# Side-chain swaps in a minibinder against an archaeal PqqD family protein

The target was a PqqD family protein from Archaea, possibly a single domain of it. Its site combined a largely hydrophobic helix, an arginine-bearing strand, the adjoining loops and the edge of another helix.

Target sequence: MTVEIEVPVDHPLNSYRPVRTPVWWGWRGEVGKRCSSPSHTGRPVVLRIEKQFSRFERALARLFRAPKEVRRPLDQMNSLIWELADGQHDFADIVQHLNDAFEEEATPVVERSTAAVRGFVALGVMKLVPEGGAVTWTTEPGQVPQEQSLEPKDPDMDHWS

Starting 90-residue minibinder: DKELDKAYKKSLKKADEILDVLGDEYEDEKKFLKNSKKRLKKYVKAIKKAKDKFSKKERKKLIKLLLKGFKIMIKIYVGDEIPEVKEILN

Structure prediction before any mutation:
């Protein structure tokens, strides 16, 4: 039995669809808890973000031998939020699905979902689309920004095919 | 001079605190941070020894830039999404 979760009317994300932007991502790990949405695989997601460095940051990266990409492994809950951010789910839908899959573990589910979405927006990998707004980009995995040079396949991760 | 050494030691301490709070899922980030800490120590030592190439004022400026750069590299590779790390950096 699932509990219906209500997002407050005045919540800042209430009228938005959080939608992932083009970035390389795939899966690493086994299927865990799932919600009922066909968008959700139940597998942990890993993001790979190629950094565009300023001249100073490029010198620092060379000095510290920084990798050319940043990897962001997502836990099970943030992986659910990421996969549902496909343009077909508004914030309230995502909150409900997270609660359905993780129940007590997701508590406090609205605050946790809010923090995750805001974190993705701060990373530059998610946008908030207002209700009725159009999503003008693809949300499918493997769609990277045109200027990125990352290899589409990674031997350490599973990819869409 | 004394303030700079204090800032240097504080940077190393914050790196160690971050290494203590990161879980195993951040294996690559931990490896980067450990290696970057070693490189920072090596570069600070080399700058302090470069008296024949740089004035004392220039050496202090270079060390300040290194400490700022070290923090920037941590922010880029760890980021704000890990609350414990964000709190340590602030």
């Amino acid at each position: 039995m699932t509990v219906e979760i209500e997002v407050p009317v005045d919540h800042p994300l209430n009228s938005y669809r959080p939608v992932r932007t083009p970035v390389w991502w795939g899966w690493r790990g086994e299927v865990g808890k799932r919600c009922s949405s066909p968008s959700h695989t139940g597998r942990p997601v890993v993001l790979r973000i190629e950094k565009q460095f300023s001249r100073f940051e490029r010198a620092l990266a060379r000095l510290f031998r920084a990798p050319k990409e940043v990897r962001r492994p997502l836990d099970q809950m943030n992986s659910l939020i990421w996969e549902l951010a496909d343009g077909q789910h508004d914030f309230a839908d995502i909150v409900q699905h997270l609660n359905d899959a993780f129940e007590e573990e997701a508590t406090p589910v609205v605050e946790r979902s809010t923090a995750a979405v805001r974190g993705f927006v701060a990373l530059g990998v998610m946008k908030l689309v207002p209700e009725g707004g159009a999503v003008t980009w693809t949300t499918e995995p493997g769609q990277v920004p045109q200027e990125q040079s990352l290899e589409p396949k990674d031997p350490d991760m599973d990819h869409w095919s | 001079d004394k303030e700079l050494d204090k800032a240097y030691k504080k940077s190393l301490k914050k790196a160690d605190e971050i290494l203590d709070v990161l879980g195993d899922e951040y294996e690559d980030e931990k490896k980067f941070l450990k290696n970057s800490k070693k490189r920072l120590k090596k570069y600070v030592k080399a700058i302090k020894k470069a008296k024949d190439k740089f004035s004392k004022k220039e050496r202090k400026k270079l060390i300040k830039l290194l400490l700022k750069g070290f923090k920037i590299m941590i922010k880029i590779y760890v980021g704000d999404e890990i609350p414990e790390v964000k709190e340590i950096l602030n």

All structures and binding effects here were computed, so they are presumably fair guesses rather than measurements. Each candidate was built on the best design so far, the current lead, and compared with it.

## Helices 2 and 3 and their flanking loops

The first swap was L67I, in binder helix 3, where the leucine had no steady target contact. It outperformed the starting design in silico and became the current lead. Isoleucine made no steady contact either, but binder Glu25 and Tyr26 now lay against target Arg72, while binder Ser36 left target Phe64. Any benefit was probably indirect, perhaps through helix packing.

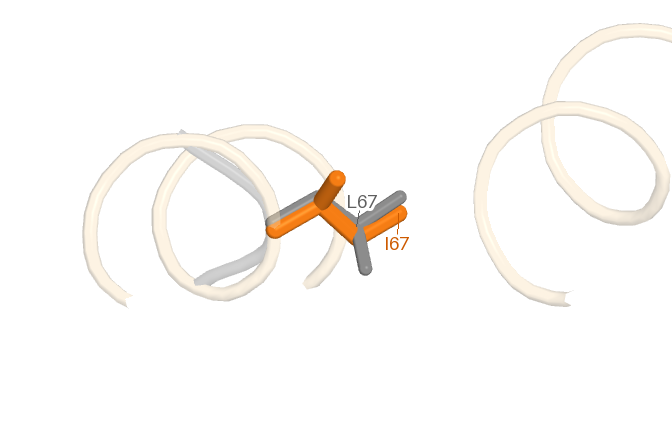
L67I with the old binder laid onto the new pose, the old side chain gray and the new one orange; target residues, blue in close-ups, are too distant to appear. In every panel, a dashed line is a polar contact in that particular model; some don't hold up in repeat predictions, and the text doesn't count them.

Next came D28E+R39I+E81Y. In helix 2, Asp28 had touched target Val70 and held Arg71 by a salt bridge and a backbone hydrogen bond, while Arg39 lay against target Phe64 and Arg65. Loop residue Glu81 had paired with target Arg72. The combination was expected to hurt. Glu28 merely rested on Arg71, Ile39 kept only Phe64, and Tyr81 met Arg72 and Leu123. Losing both salt bridges plausibly outweighed any relief of repulsion between Arg39 and Arg65.

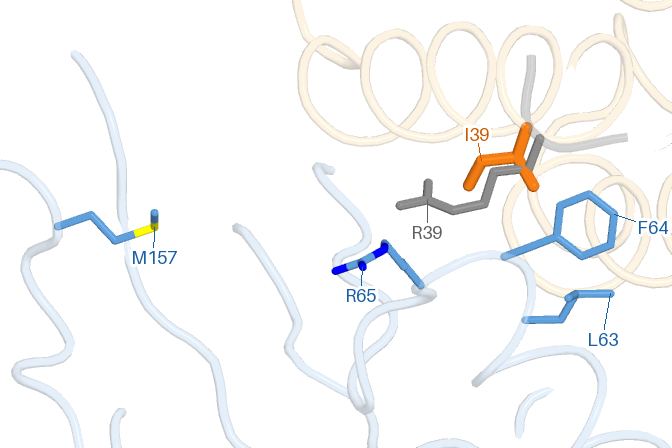
R39I beside target Leu63, Phe64, Arg65 and Met157.

I76K+D80P+E81D altered helix 3 and the following loop. Ile76 had rested on target Phe53 and Glu57, Asp80 had no steady partner, and Glu81 had bridged to target Arg72. This candidate was predicted to bind more tightly and took over as the current lead. Lys76 kept the packing, added a salt bridge to Glu57 and hydrogen-bonded to the backbone of target Gln52. Pro80 and Asp81 only grazed target Lys51 and Leu123, respectively. Lysine's greasy stem and charged tip seemed suited to this spot, though its contribution was not isolated.

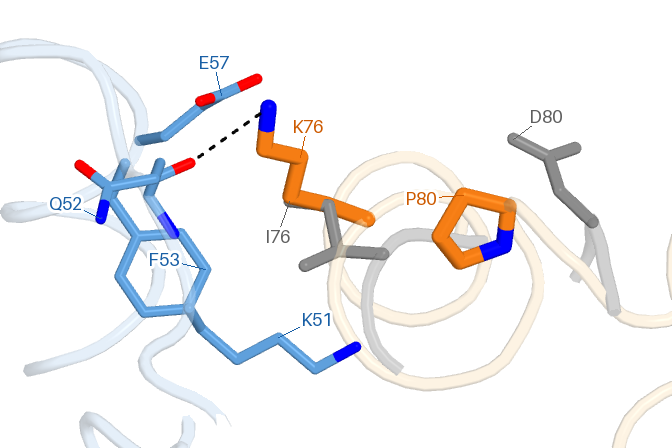
I76K and D80P near target Lys51, Gln52, Phe53 and Glu57.

F70A removed a helix 3 ring that had leaned on target Phe64. Predicted binding was about the same, so the current lead stayed. Alanine still reached Phe64, although binder Ser36 and Arg39 lost touch with it. The large ring was apparently dispensable.

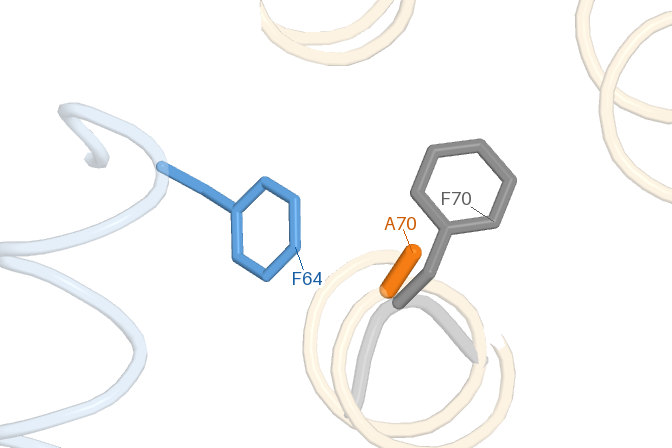
F70A next to target Phe64.

## The face against the target strand

Binder Glu29, in helix 2, had covered target Val70 and formed a salt bridge with Arg72. Swapping it alone, as E29S, was expected to reduce affinity. Serine managed a hydrogen bond to Arg72 but no longer covered Val70. Giving up both the charge pair and the packing was the likely cost.

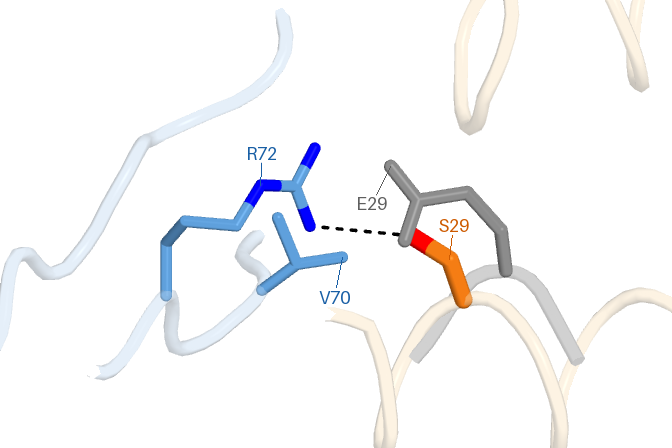
E29S with target Val70 and Arg72.

Y26W replaced the loop tyrosine that had rested on target Arg72. It underperformed in silico by a wide margin. Tryptophan still lay on Arg72, and little else moved beyond binder Tyr77 reaching target Val70 and binder Ser36 leaving target Phe64. The contacts did not explain so large a drop, though the bulkier ring may have fitted the loop poorly.

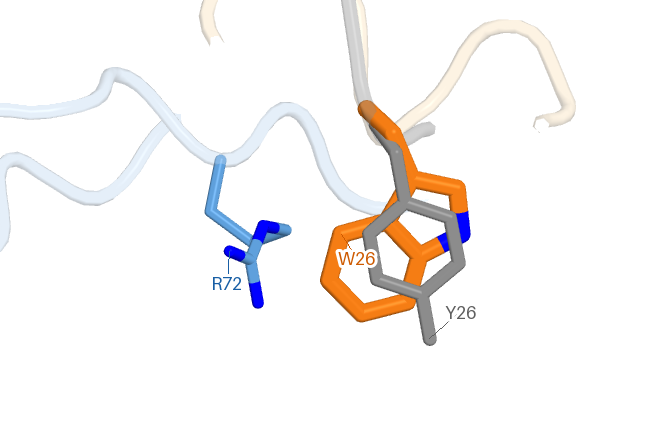
Y26W beside target Arg72.

E27D+E29V+F32M changed three helix 2 residues. Glu27 had paired with target Arg28 and Arg71 and touched Pro73, Glu29 had engaged target Val70 and Arg72, and Phe32 had covered target Phe64, Arg65 and Ala66. The candidate was predicted to bind far more weakly. Asp27 had no steady contact, Val29 barely reached Glu29's former partners, and Met32 settled on target Pro67. Lost charge pairing and lost aromatic coverage could both have mattered.

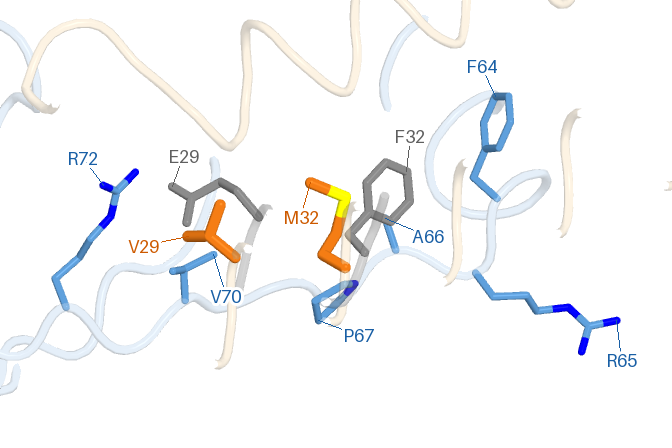
F32M and E29V with target Phe64, Arg65, Ala66, Pro67, Val70 and Arg72.

## The hydrophobic patch and its rim

In E25G+L40F+E58K+Y77M, loop residue Glu25 had lain against target Arg72, Leu40 in helix 2 had skimmed target Phe64, and Glu58 in helix 3 had no steady contact. Tyr77, also in helix 3, had touched target Lys51 and Pro67, with backbone hydrogen bonds involving Lys51 and Glu69. The set was expected to enhance affinity and became the current lead.

Gly25 made a backbone hydrogen bond to Arg72, Phe40 pressed on Phe64, and Lys58 stayed out of contact. Met77 nestled among target Lys51, Phe53, Ala66 and Pro67, and binder Arg39 hydrogen-bonded to the target Leu63 backbone. Fuller nonpolar packing was a plausible reason, but no single swap could take the credit.

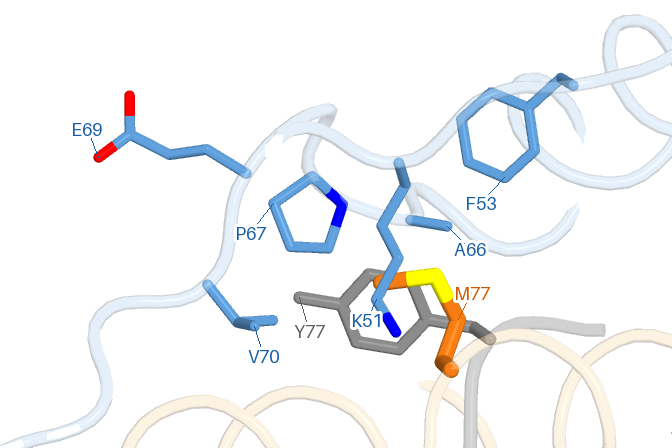
Y77M among target Lys51, Phe53, Ala66, Pro67, Glu69 and Val70.

R39K+F40Y+Y43F+K76I followed. Arg39 and Tyr43 in helix 2 had both hydrogen-bonded to the target Leu63 backbone, Phe40 had pressed on target Phe64, and Lys76 had bonded to target Lys51, Gln52 and Glu57. The candidate underperformed in silico. Lys39 and Phe43 still packed against the target but lost their hydrogen bonds, Tyr40 hardly touched Phe64, and Ile76 gave up the Gln52 bond and the Glu57 salt bridge. Several small losses may have added up.

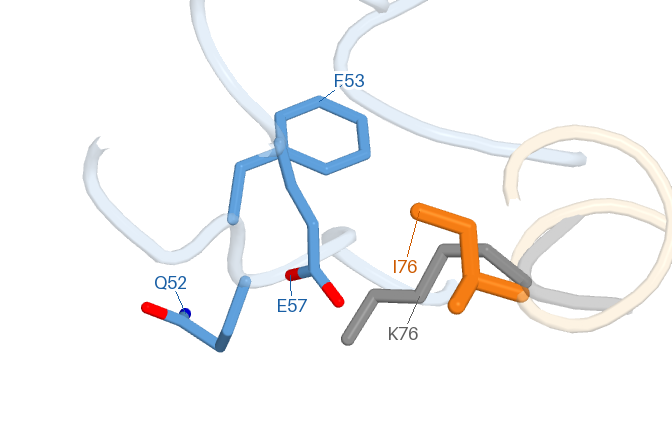
K76I near target Gln52, Phe53 and Glu57.

E29Q+F40Y+K76Q altered Glu29's charge pair with target Arg72, Phe40's contact with target Phe64 and Lys76's charge pair with target Glu57. Together the swaps were expected to hurt. Gln29 stayed on target Val70 and bonded to the Arg71 backbone, Tyr40 stayed on Phe64, and Gln76 hydrogen-bonded to Glu57 but left target Phe53. Neutral amides may have been weaker substitutes, although the tyrosine could also have been responsible.

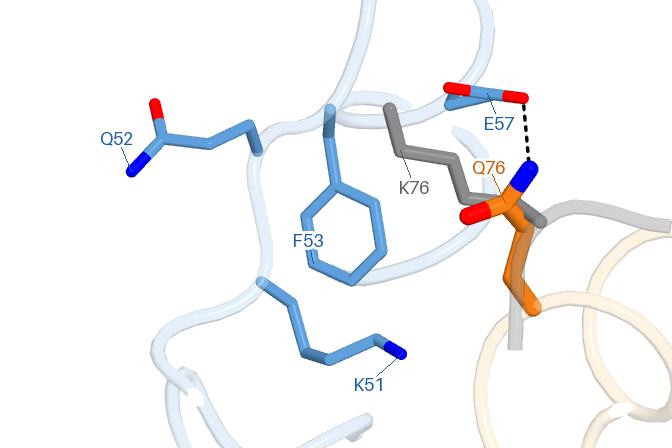
K76Q with target Lys51, Gln52, Phe53 and Glu57.

Before Y26Q+S36L+G69M, binder Tyr26 had lain on target Arg72, Ser36 in helix 2 had touched target Phe64, and Gly69 in helix 3 had brushed target Leu60 and Phe64. Predicted affinity hardly changed, and the swaps were not kept. Gln26 and Leu36 retained the old partners and Met69 reached Leu60, but binder Phe40 lost Phe64. The added bulk may simply have traded one contact for another. Position 26 apparently did not require a ring.

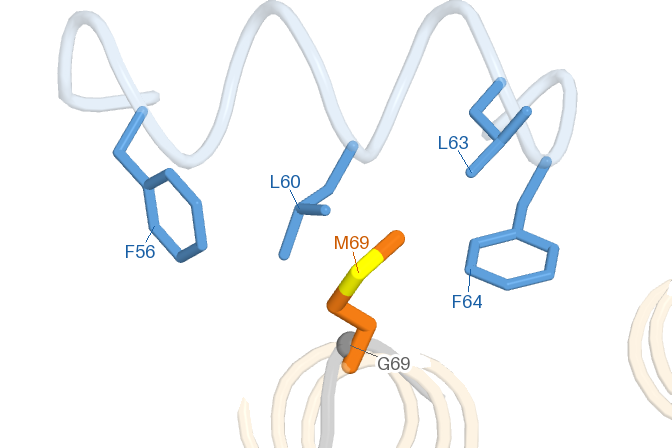
G69M beside target Phe56, Leu60, Leu63 and Phe64.

E29Y+L66M+K76I replaced Glu29 and Lys76, salt-bridged to target Arg72 and Glu57 respectively, and Leu66 in helix 3, which had grazed target Leu63 and Phe64. This candidate roughly matched the current lead in silico without displacing it. Tyr29 covered target Val70 and Arg72, Met66 packed against Leu63 and Phe64, and Ile76 rested on target Phe53 and Glu57. Extra packing perhaps compensated for the missing salt bridges, so neither looked indispensable.

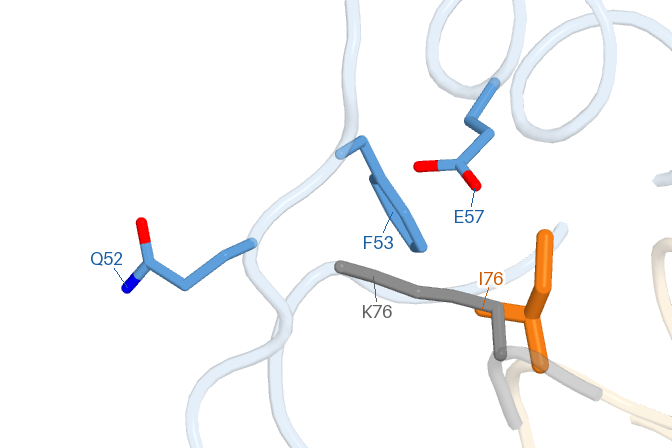
K76I alongside target Gln52, Phe53 and Glu57.

## Polar contacts around the site

D28W+E29Q+F40V+D81W involved three acids and a ring. Asp28 had paired with target Arg71, and Phe40 had pressed on target Phe64. Glu29 and Asp81 had both bridged to target Arg72, with Asp81 by now also touching Gly119 and Leu123. The set was expected to reduce affinity sharply. Trp28 spread over target Pro67, Glu69, Val70 and Arg71, Gln29 bonded to the Arg71 backbone, Val40 still met Phe64, and Trp81 only brushed Val70. The broad tryptophan contact probably could not offset stripping so much negative charge from beside the arginines.

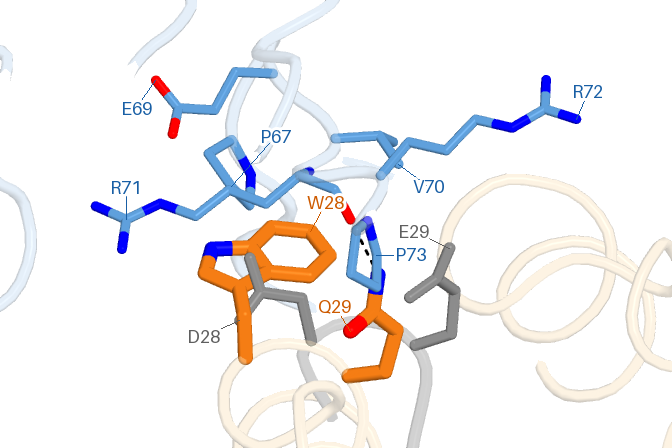
D28W and E29Q against target Pro67, Glu69, Val70, Arg71, Arg72 and Pro73.

Y43N shortened the binder tyrosine that had packed on target Leu63 and bonded to its backbone. It was expected neither to help nor to hurt, and was not carried forward. Asn43 barely reached Leu63, suggesting that the tyrosine's contacts contributed little.

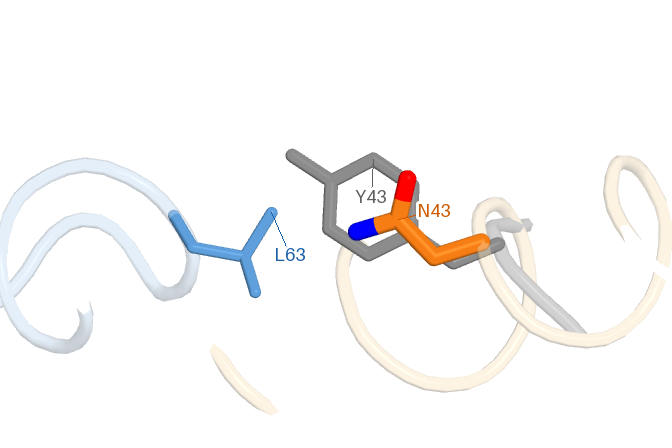
Y43N next to target Leu63.

E29P+F40Y+K76H+D81S replaced both acids paired with target Arg72, the ring on target Phe64 and the lysine paired with target Glu57. Binding was predicted to be much weaker. No reliable pose emerged, so the new contacts were unknown. Proline may have distorted helix 2, and the swaps also removed charge from both sides of the interface.

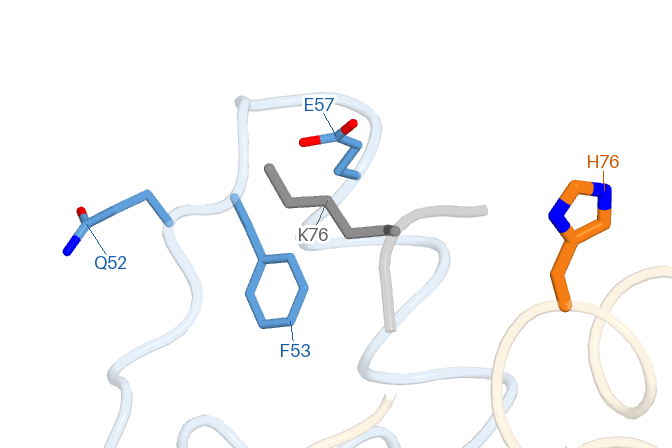
K76H laid onto the earlier design's pose, with target Gln52, Phe53 and Glu57.

In G25R+Y26F+I72V+M77K, binder Gly25 and Tyr26 had engaged target Arg72, Ile72 in helix 3 had touched target Leu60, and Met77 had sat among target Lys51, Phe53, Ala66 and Pro67. The candidate underperformed badly in silico. Arg25 and Phe26 shifted to target Pro73, and Val72 touched target Glu57 and Leu60. Lys77 left Phe53 and bonded to the target backbone at Pro67, Glu69 and Arg72, while binder Asp28 and Glu29 lost target Val70. Positive charge near an already basic strand may have disturbed the fit.

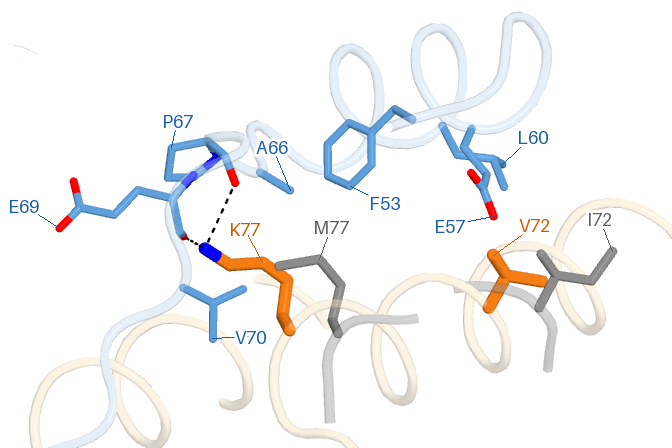
M77K and I72V with target Phe53, Glu57, Leu60, Ala66, Pro67, Glu69 and Val70.

## The whole interface

The best design overall carried E25G+L40F+E58K+L67I+I76K+Y77M+D80P+E81D. It far outperformed the start in silico, with a confidently predicted interface.

Final sequence: DKELDKAYKKSLKKADEILDVLGDGYEDEKKFLKNSKKRFKKYVKAIKKAKDKFSKKKRKKLIKLLIKGFKIMIKKMVGPDIPEVKEILN

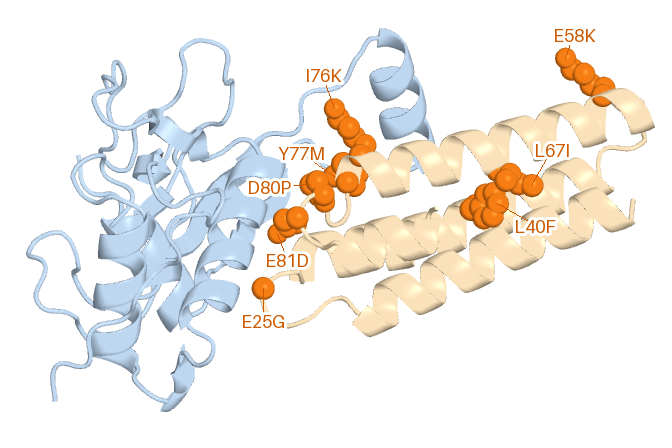
The whole final complex, with the target pale blue, the binder pale orange and side chains that differ from the start as orange spheres.

The predictions favored a nonpolar center with matched charges around it. Binder Phe40, Ile72 and Met73 covered the target helix around Leu60 and Phe64, while Phe32 and Met77 lay on target Ala66 and Pro67, with Met77 also reaching Phe53. Acids at binder positions 28, 29 and 81 faced target Arg71 and Arg72, and Lys76 met target Glu57, although added packing seemed able to stand in at 29 and 76. Gly25 and Tyr26 held the binder loop against target Arg72. Binder positions 43 and 70 each tolerated a smaller side chain.

The clearest swaps to avoid were tryptophan at binder position 26 and serine at 29, each predicted to hurt on its own. On evidence from combined swaps only, the predictions also disfavored removing several arginine-facing acids at once, tyrosine at 40, proline at 29, and positive charges at 25 and 77.